The target was a CarD family transcriptional regulator from Anaerotignum.

Target sequence: MYRKDQLVFYGNTGVCRVADVAPLPQQKDGRLYYTLIPLFSPFSETIHVSVSTRAFMRPVISAAEAKSYLDNISHISAEPFRSRDHKETANHYSEMLNTHDCMQYLQLMKSLYQKIEENARVGKHISQTEQRYLKQAECLLYGELAAALGKEPGEIRTEVQQRFAEEKQLA

Starting minibinder sequence: MSELEIIKKAMKEFLEKMKELRKQGMNAEEFKRDYKEFIKELRKFGFSDEFEEELNQFRFNVFFLIVDIESLEKRLRRRRR

The predicted pose of the binder on its target:
Amino acid sequence: MYRKDQLVFYGNTGVCRVADVAPLPQQKDGRLYYTLIPLFSPFSETIHVSVSTRAFMRPVISAAEAKSYLDNISHISAEPFRSRDHKETANHYSEMLNTHDCMQYLQLMKSLYQKIEENARVGKHISQTEQRYLKQAECLLYGELAAALGKEPGEIRTEVQQRFAEEKQLA
Amino acid sequence: MSELEIIKKAMKEFLEKMKELRKQGMNAEEFKRDYKEFIKELRKFGFSDEFEEELNQFRFNVFFLIVDIESLEKRLRRRRR
């Protein structure tokens, strides 16, 4: 049971604050509901979910865990994913996002940054589908790291991108 | 038609309408406003586990659409400068 004012990671919405844990008057089912406020969503939406929801929820990672991810970015193994089947490509990235795991988000991002660089050498871009998944992973990861470290997502974005750029220079 | 089927159809129609309005020049702020109004209407159906699952998938699809809109806005600003 999550508590009022606790930060949680909710599905593919990302970091939310638990604003309330109470029955909803408009729901005559006697069930307890979380009222979730997304912190970094592009939409200003209040979310209401049953405390027994099957949707993915977990606590936001600790500051120590967030720092560990940042310090170990260079050790993350990632390879560009290449397939002629657009459905296979979409399924690949969807599976990574649906783990709801920071390491998977970092692997997705690193893989696509490398693919962007490789494609640029031959005058190509990554697909629109790949751009969408990259943006989603970035939003989810930057938001969670920002929440865990008490920083702004923009500060986290800058640090993550700098660390990827530094790794590329050493490769 | 069940309530879930009504909701799924409405979500599909919303996405198709927004894709069409994007082609006509809808910006990110207009999209966010229309989304908020649409969610208010969906809230009238209450909350069930099945509805929550559909709504989460819908939010995922909406996120992809807003990414596309914001990317287009960036390209248009660069061309004007």
């Amino acid at each position: 049971m999550y508590r009022k004012d606790q930060l949680v990671f909710y599905g593919n919405t990302g970091v939310c604050r638990v604003a309330d844990v109470a029955p909803l008057p408009q729901q005559k089912d006697g069930r307890l509901y979380y009222t979730l406020i997304p912190l970094f969503s592009p939409f200003s939406e209040t979310i209401h979910v049953s405390v027994s929801t099957r949707a993915f929820m977990r606590p936001v990672i600790s500051a120590a865990e967030a720092k560990s991810y940042l310090d170990n970015i260079s050790h993350i193994s990632a390879e560009p994913f290449r397939s002629r089947d657009h459905k296979e490509t979409a399924n690949h990235y969807s599976e990574m996002l649906n783990t709801h795991d920071c390491m998977q988000y970092l692997q997705l991002m690193k893989s696509l940054y490398q693919k962007i660089e490789e494609n640029a050498r031959v005058g190509k871009h990554i697909s629109q589908t790949e751009q969408r998944y990259l943006k989603q992973a970035e939003c989810l990861l930057y938001g969670e790291l920002a929440a865990a470290l008490g920083k702004e997502p923009g500060e986290i974005r800058t640090e993550v991108q700098q660390r990827f750029a530094e790794e590329k220079q050493l490769a | 038609m069940s309530e879930l089927e009504i909701i799924k159809k409405a979500m599909k129609e919303f996405l198709e309408k927004m894709k069409e309005l994007r082609k006509q020049g809808m910006n990110a702020e207009e999209f966010k406003r229309d989304y908020k109004e649409f969610i208010k209407e969906l809230r009238k159906f209450g909350f069930s586990d099945e509805f929550e699952e559909e709504l989460n998938q819908f939010r995922f699809n909406v996120f992809f659409l807003i990414v596309d809109i914001e990317s287009l806005e960036k390209r248009l600003r660069r061309r004007r400068r």

All structures and outcomes described here are predictions from a structural model, plausible but not confirmed by measurement.

## Design 1: Phe47Ala

Computed binding went down when Phe47Ala was made in the starting binder. From its loop, Phe47 had rested against the target's Leu24, Gln27 and His48. Alanine kept the backbone hydrogen bond to Gln27 but lost the side-chain packing, suggesting that this patch needed more nonpolar bulk than a methyl group offers. The binder's second helix also lost contacts with target Phe43 and Glu45.

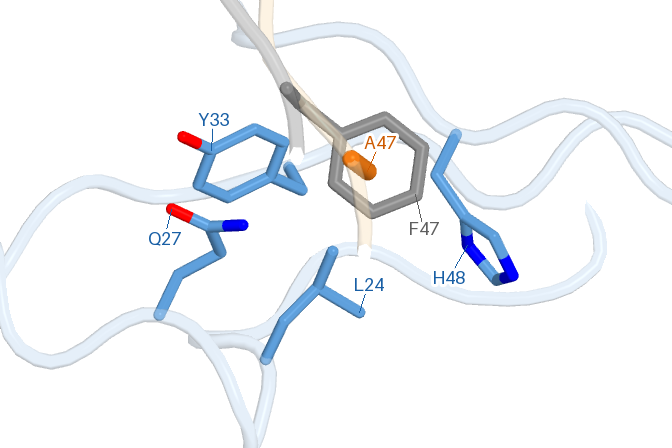
Phe47Ala, with the old side chain in gray, the new one in orange, and target Leu24, Gln27, Tyr33 and His48 in blue. Dashes in these pictures mark polar contacts in a single prediction; only those that persist from model to model count as bonds in the text.

## Design 2: Ile69Val

The Ile69Val design was predicted to bind more weakly than the starting binder, which remained the current lead. Neither residue at this position in the third helix made steady contact with the target, so direct contacts did not explain the result. Elsewhere, binder Arg43 and Glu53 lost their salt bridges to target Glu45 and Arg54, possibly reflecting a shift in how the helices sat.

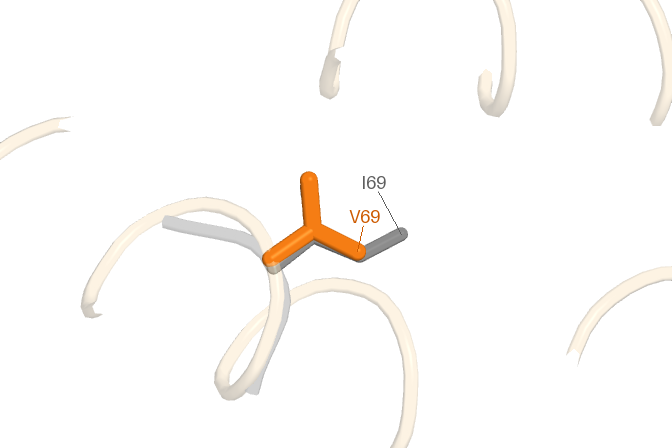
Ile69Val, with the old binder laid onto the new pose and no target residue near enough to draw.

## Design 3: Arg59Ile + Phe60Met

With Arg59Ile + Phe60Met, the binder was far less likely to bind, by the model. In the current lead's third helix, Arg59 lay against target Glu45 and Ile47 and formed a salt bridge with the glutamate, while Phe60 touched target Asn12, Leu97, Tyr133 and Gln136. The variant could not be placed reliably, leaving its contacts unknown. Losing the charge pair was a plausible cause, but the two replacements were not separated.

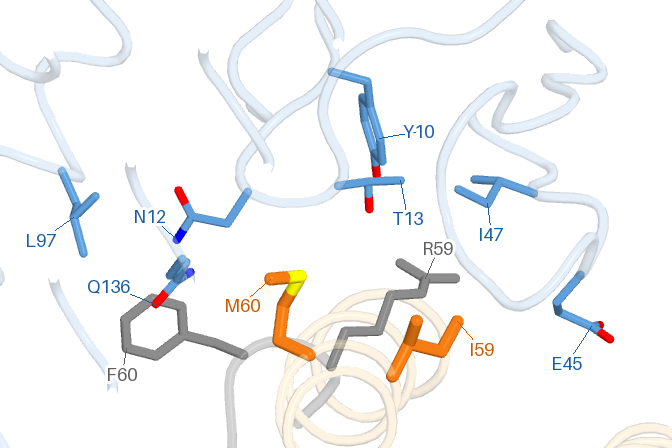
Arg59Ile + Phe60Met among target residues including Asn12, Glu45, Ile47, Leu97 and Gln136.

## Design 4: Phe64Leu

Phe64Leu, in the third helix, lowered computed binding. The phenyl ring had lain against target Arg132 and Tyr133, whereas leucine met Lys135 instead, and contacts shifted as far away as binder Asp49. An aromatic face can pair favorably with both a guanidinium group and another ring, which may be why a branched aliphatic side chain was a poor substitute.

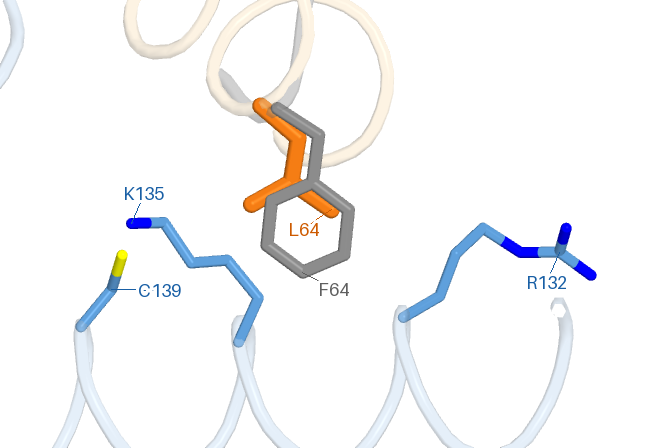
Phe64Leu near target Arg132, Lys135 and Cys139, with the old binder laid onto the new pose.

## Design 5: Asp68Gln

Computed binding fell sharply with Asp68Gln. From the third helix, the aspartate had touched and hydrogen-bonded to target Gln128 and formed a salt bridge with target Arg132. The model found no dependable arrangement for the new complex. Glutamine can still make hydrogen bonds but is longer and neutral, so the short reach or negative charge of aspartate probably mattered.

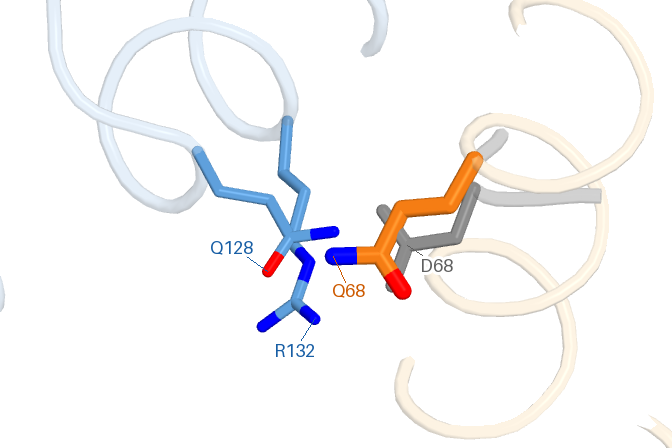
Asp68Gln beside target Gln128 and Arg132, with the variant laid onto the earlier design's pose.

## Design 6: Phe64Gln

The replacement Phe64Gln was predicted to weaken binding. Glutamine stayed against target Arg132 but no longer engaged Tyr133, and binder Asp49 and Glu53 lost their salt bridges. A polar and an aliphatic substitute had now both given up the tyrosine contact, strengthening the case for a ring at binder position 64.

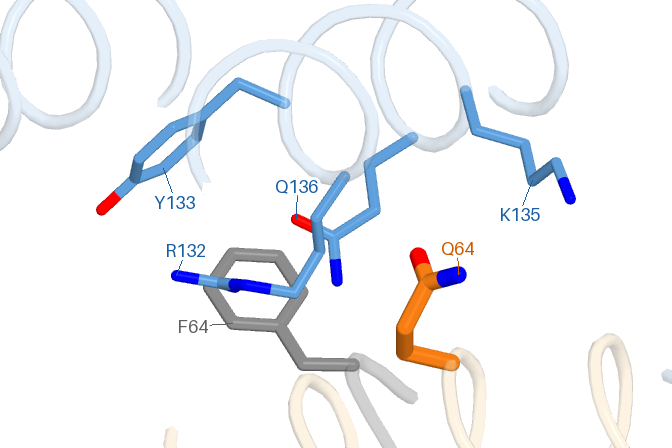
Phe64Gln with target Arg132, Tyr133, Lys135 and Gln136.

## Design 7: Lys36Arg + Phe63Leu

By the model, Lys36Arg + Phe63Leu made binding much less likely. Lys36, in the second helix, had only grazed target Ser44, while Phe63, in the third, had nestled among target Pro42, Lys135, Gln136 and Cys139. The variant's placement was too uncertain to assign contacts. Shrinking the well-surrounded ring seemed the likelier cause, although neither replacement was tried alone.

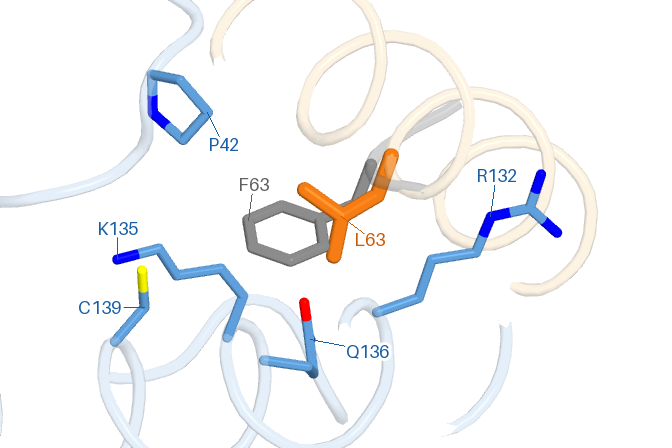
Phe63Leu near target Pro42, Arg132, Lys135, Gln136 and Cys139, with the variant laid onto the earlier design's pose.

## Design 8: Ser71Ile

Computed binding went up with Ser71Ile, and this design became the current lead. Serine, far along the third helix, had had no steady partner on the target, but isoleucine reached target Gln131. The larger side chain probably extended the interface by covering the glutamine, whose methylene groups offer nonpolar surface despite its polar tip. The gain came even though binder Arg43 lost its links to target Glu45 and Thr46.

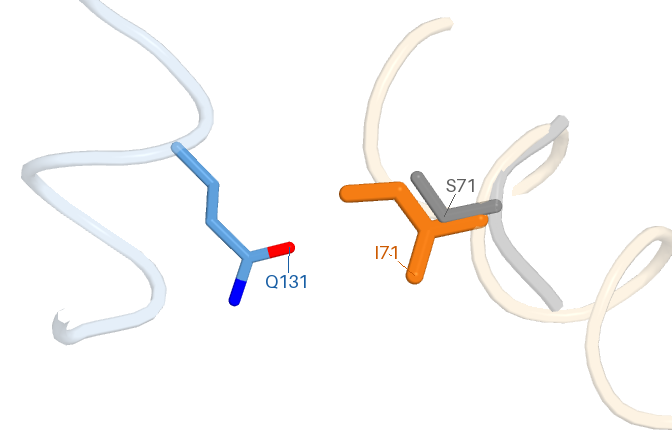
Ser71Ile beside target Gln131.

## Design 9: Lys36Glu + Phe60Gln

Adding Lys36Glu + Phe60Gln gave a design predicted to bind more tightly, and both replacements joined Ile71 in the current lead. Where lysine had scarcely reached target Ser44, glutamate settled against it and hydrogen-bonded to its backbone. Gln60 exchanged the ring's packing against target Asn12, Leu97 and Tyr133 for hydrogen bonds to Asn12 and Gln136. Both new side chains appeared to suit their polar surroundings, and either or both could have supplied the gain.

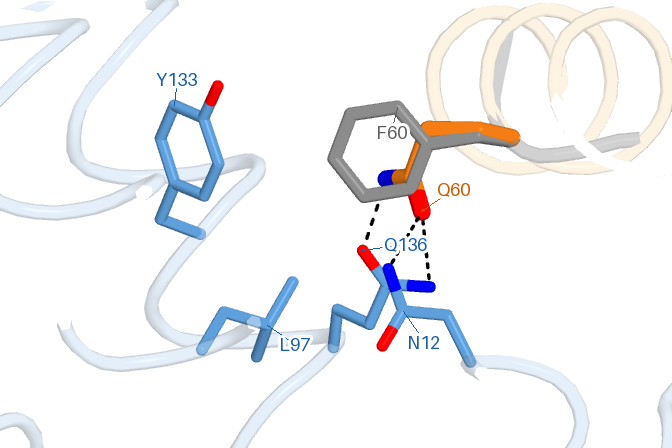
Phe60Gln among target Asn12, Leu97, Tyr133 and Gln136.

## Design 10: Tyr35Trp + Glu36Gln

Tyr35Trp + Glu36Gln, at adjacent positions in the second helix, brought computed binding below that of the current lead. Tryptophan lay against target Phe43 and Glu45 but lacked tyrosine's hydrogen bond to Glu45. Gln36 likewise still touched target Ser44 without bonding to its backbone. Binder Lys32 and Ile39 also lost packing, so the cost may have come from both missing hydrogen bonds and a poorer fit.

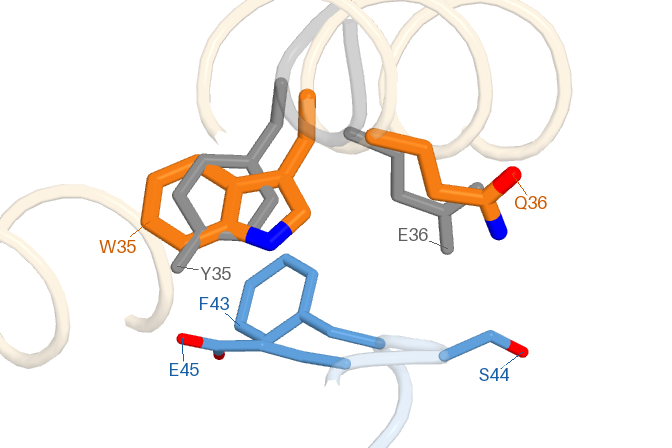
Tyr35Trp + Glu36Gln beside target Phe43, Ser44 and Glu45.

## Design 11: Phe64Leu + Arg75Gln

The Phe64Leu + Arg75Gln design was predicted to bind far more weakly. Leucine held on to target Arg132 but not Tyr133, and farther along the helix Gln75 lost arginine's marginal contact with target Gln131. The hydrogen bond from binder Asp68 to target Gln128 also disappeared. Phe64Leu had been unfavorable alone and probably contributed again, but because the lead had since changed, the steeper fall could not be assigned to Arg75Gln.

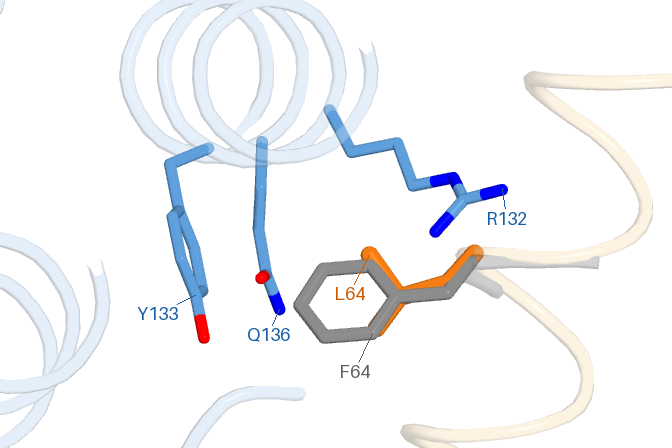
Phe64Leu with target Arg132, Tyr133 and Gln136.

## Design 12: Phe47Ser + Phe64Ser

A large drop in computed binding followed Phe47Ser + Phe64Ser. In the binder's loop, Ser47 preserved the backbone hydrogen bond to target Gln27 but lost contact with His48, while Ser64 touched target Arg132 without Tyr133. Binder Glu52 also let go of target Tyr10 and Val49. Small polar side chains presumably left both patches poorly covered, in line with the earlier single replacements at these positions.

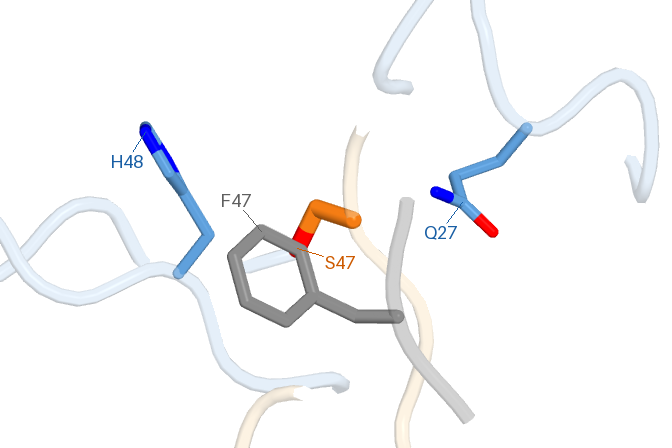
Phe47Ser beside target Gln27 and His48.

## Design 13: Arg43Tyr + Arg59Gln

The model made Arg43Tyr + Arg59Gln less likely to bind than the current lead. In that lead, Arg43 of the second helix touched target Thr46 and hydrogen-bonded to its backbone; tyrosine leaned on target His48 instead. Gln59 had no steady contact, forfeiting arginine's salt bridge to target Glu45 and its packing against Ile47. Removing positive charge near Glu45 was a reasonable explanation, though each replacement's share was unknown.

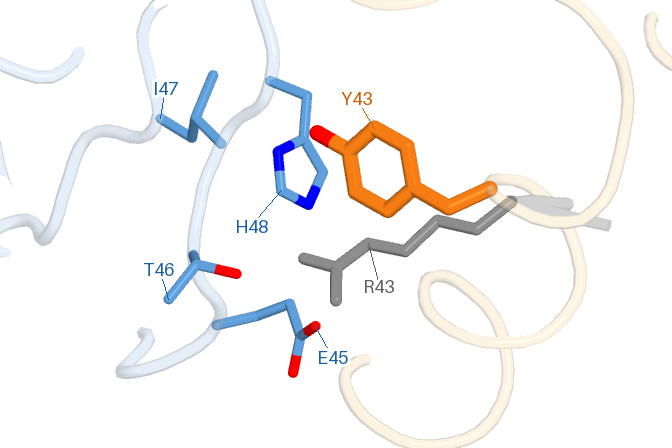
Arg43Tyr along target Glu45, Thr46, Ile47 and His48.

## Design 14: Glu36Asn + Arg59His

With Glu36Asn + Arg59His, computed binding went down steeply. The shorter Asn36 still hydrogen-bonded to target Ser44 but lost glutamate's packing and its bond to the backbone. His59 touched target Phe43 in place of Glu45 and Ile47. Histidine is shorter than arginine and mostly neutral, so it was probably ill suited to pairing with Glu45. Every design lacking Arg59 had scored below its lead, although each carried a second replacement.

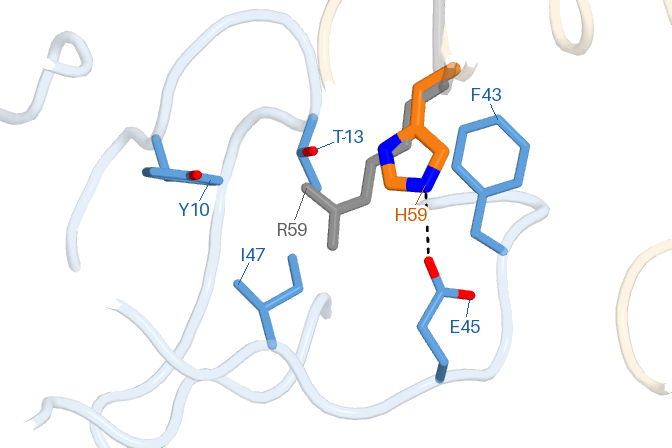
Arg59His among target Tyr10, Thr13, Phe43, Glu45 and Ile47.

## Design 15: Tyr35Met

Weaker binding was predicted for Tyr35Met. Methionine maintained the packing against target Phe43 but could not reproduce the hydrogen bond to target Glu45, and no other contacts changed. This single replacement suggested that tyrosine was useful for combining a ring that met the phenylalanine with a hydroxyl that could reach the carboxylate.

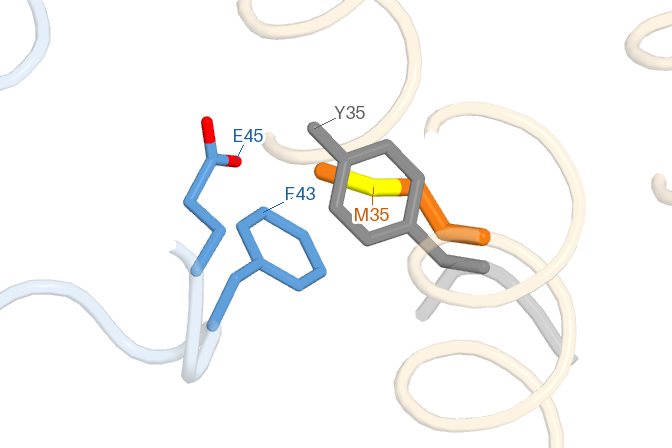
Tyr35Met beside target Phe43 and Glu45.

## Design 16: Phe47Ile + Ile66Leu

Phe47Ile + Ile66Leu was more likely to bind, by the model, and became the current lead. Ile47 retained the backbone hydrogen bond to target Gln27 and the contact with His48, and added packing against Gln27 and Tyr33. In the third helix, Leu66 reached target Pro42 as well as Phe43, and binder Asp49 gained a salt bridge to target Arg54. Both replacements kept nonpolar bulk while changing its shape, which probably improved the fit at one or both sites.

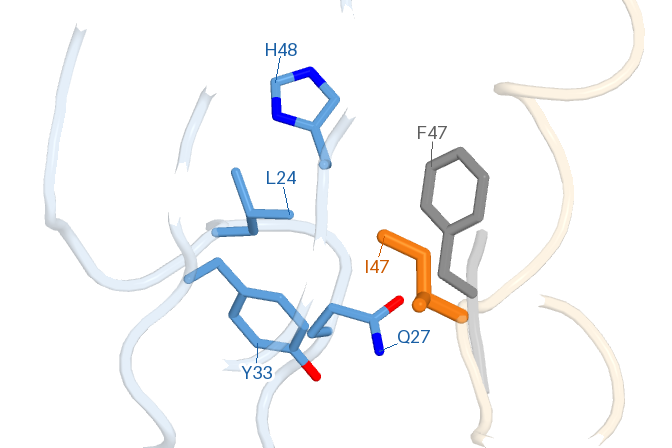
Phe47Ile among target Leu24, Gln27, Tyr33 and His48.

## Design 17: Val62Ala

Val62Ala left computed binding essentially unchanged and was not carried forward. Like valine, alanine touched target Phe43 from the third helix. Nearby, binder Arg59 gained packing against target Glu45 as binder Tyr35 lost it. The smaller side chain may have been tolerated because other binder residues also surrounded Phe43.

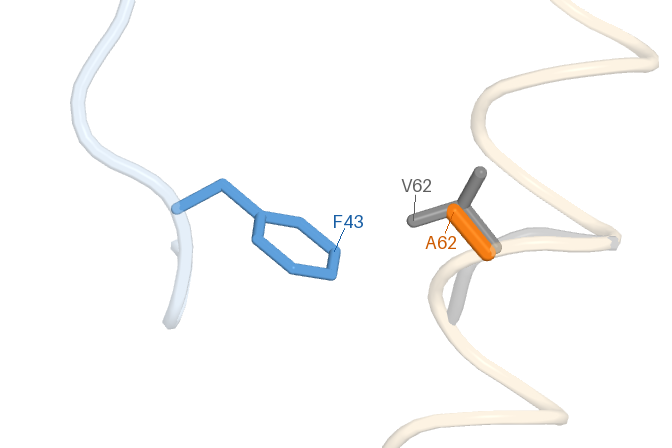
Val62Ala beside target Phe43.

## The final design

Design 16 was the best overall, carrying Lys36Glu + Phe47Ile + Phe60Gln + Ile66Leu + Ser71Ile. It was predicted to bind far more tightly than the starting binder, and its interface was modelled with confidence.

Final sequence: MSELEIIKKAMKEFLEKMKELRKQGMNAEEFKRDYEEFIKELRKFGISDEFEEELNQFRQNVFFLLVDIEILEKRLRRRRR

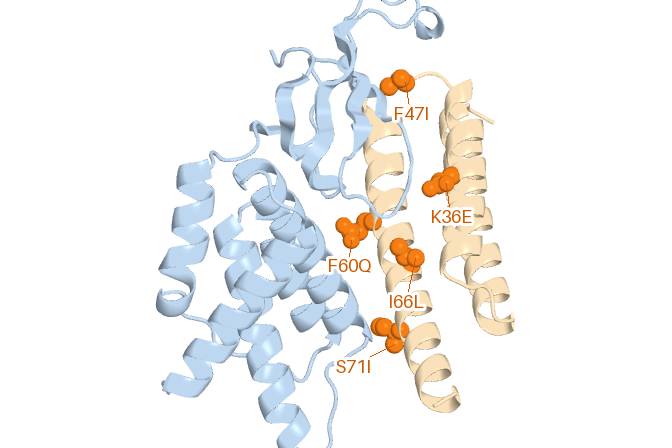
The final complex, with the target in pale blue, the binder in pale orange and the side chains that differ from the start as orange spheres.

## What the predictions favored

Around the target's loop from Pro42 to Glu45, the predictions favored nonpolar packing joined to specific polar bonds. Binder Phe31, Lys32, Tyr35, Val62 and Leu66 gathered around target Phe43, with alanine tolerated at position 62. Target Glu45 took a hydrogen bond from binder Tyr35 and a salt bridge from binder Arg59, while binder Glu36 bonded to the backbone of target Ser44.

Along the target's helical stretch from Gln128 to Cys139, the favored binder offered aromatic rings at 63 and 64, aspartate at 68 and isoleucine at 71. Glutamine at 60 linked target Asn12 and Gln136, and a bulky nonpolar residue at 47, not necessarily aromatic, covered the patch around target His48. The preferences at binder positions 36, 43, 59, 60, 63 and 66, and for isoleucine at 47, rested on paired replacements and were less certain.

The predictions argued against small side chains at binder position 47, removing the rings at 63 or 64, and replacing Tyr35 or the charged Arg43, Arg59 and Asp68. Even trimming binder Ile69, which had no steady contact with the target, lowered computed binding.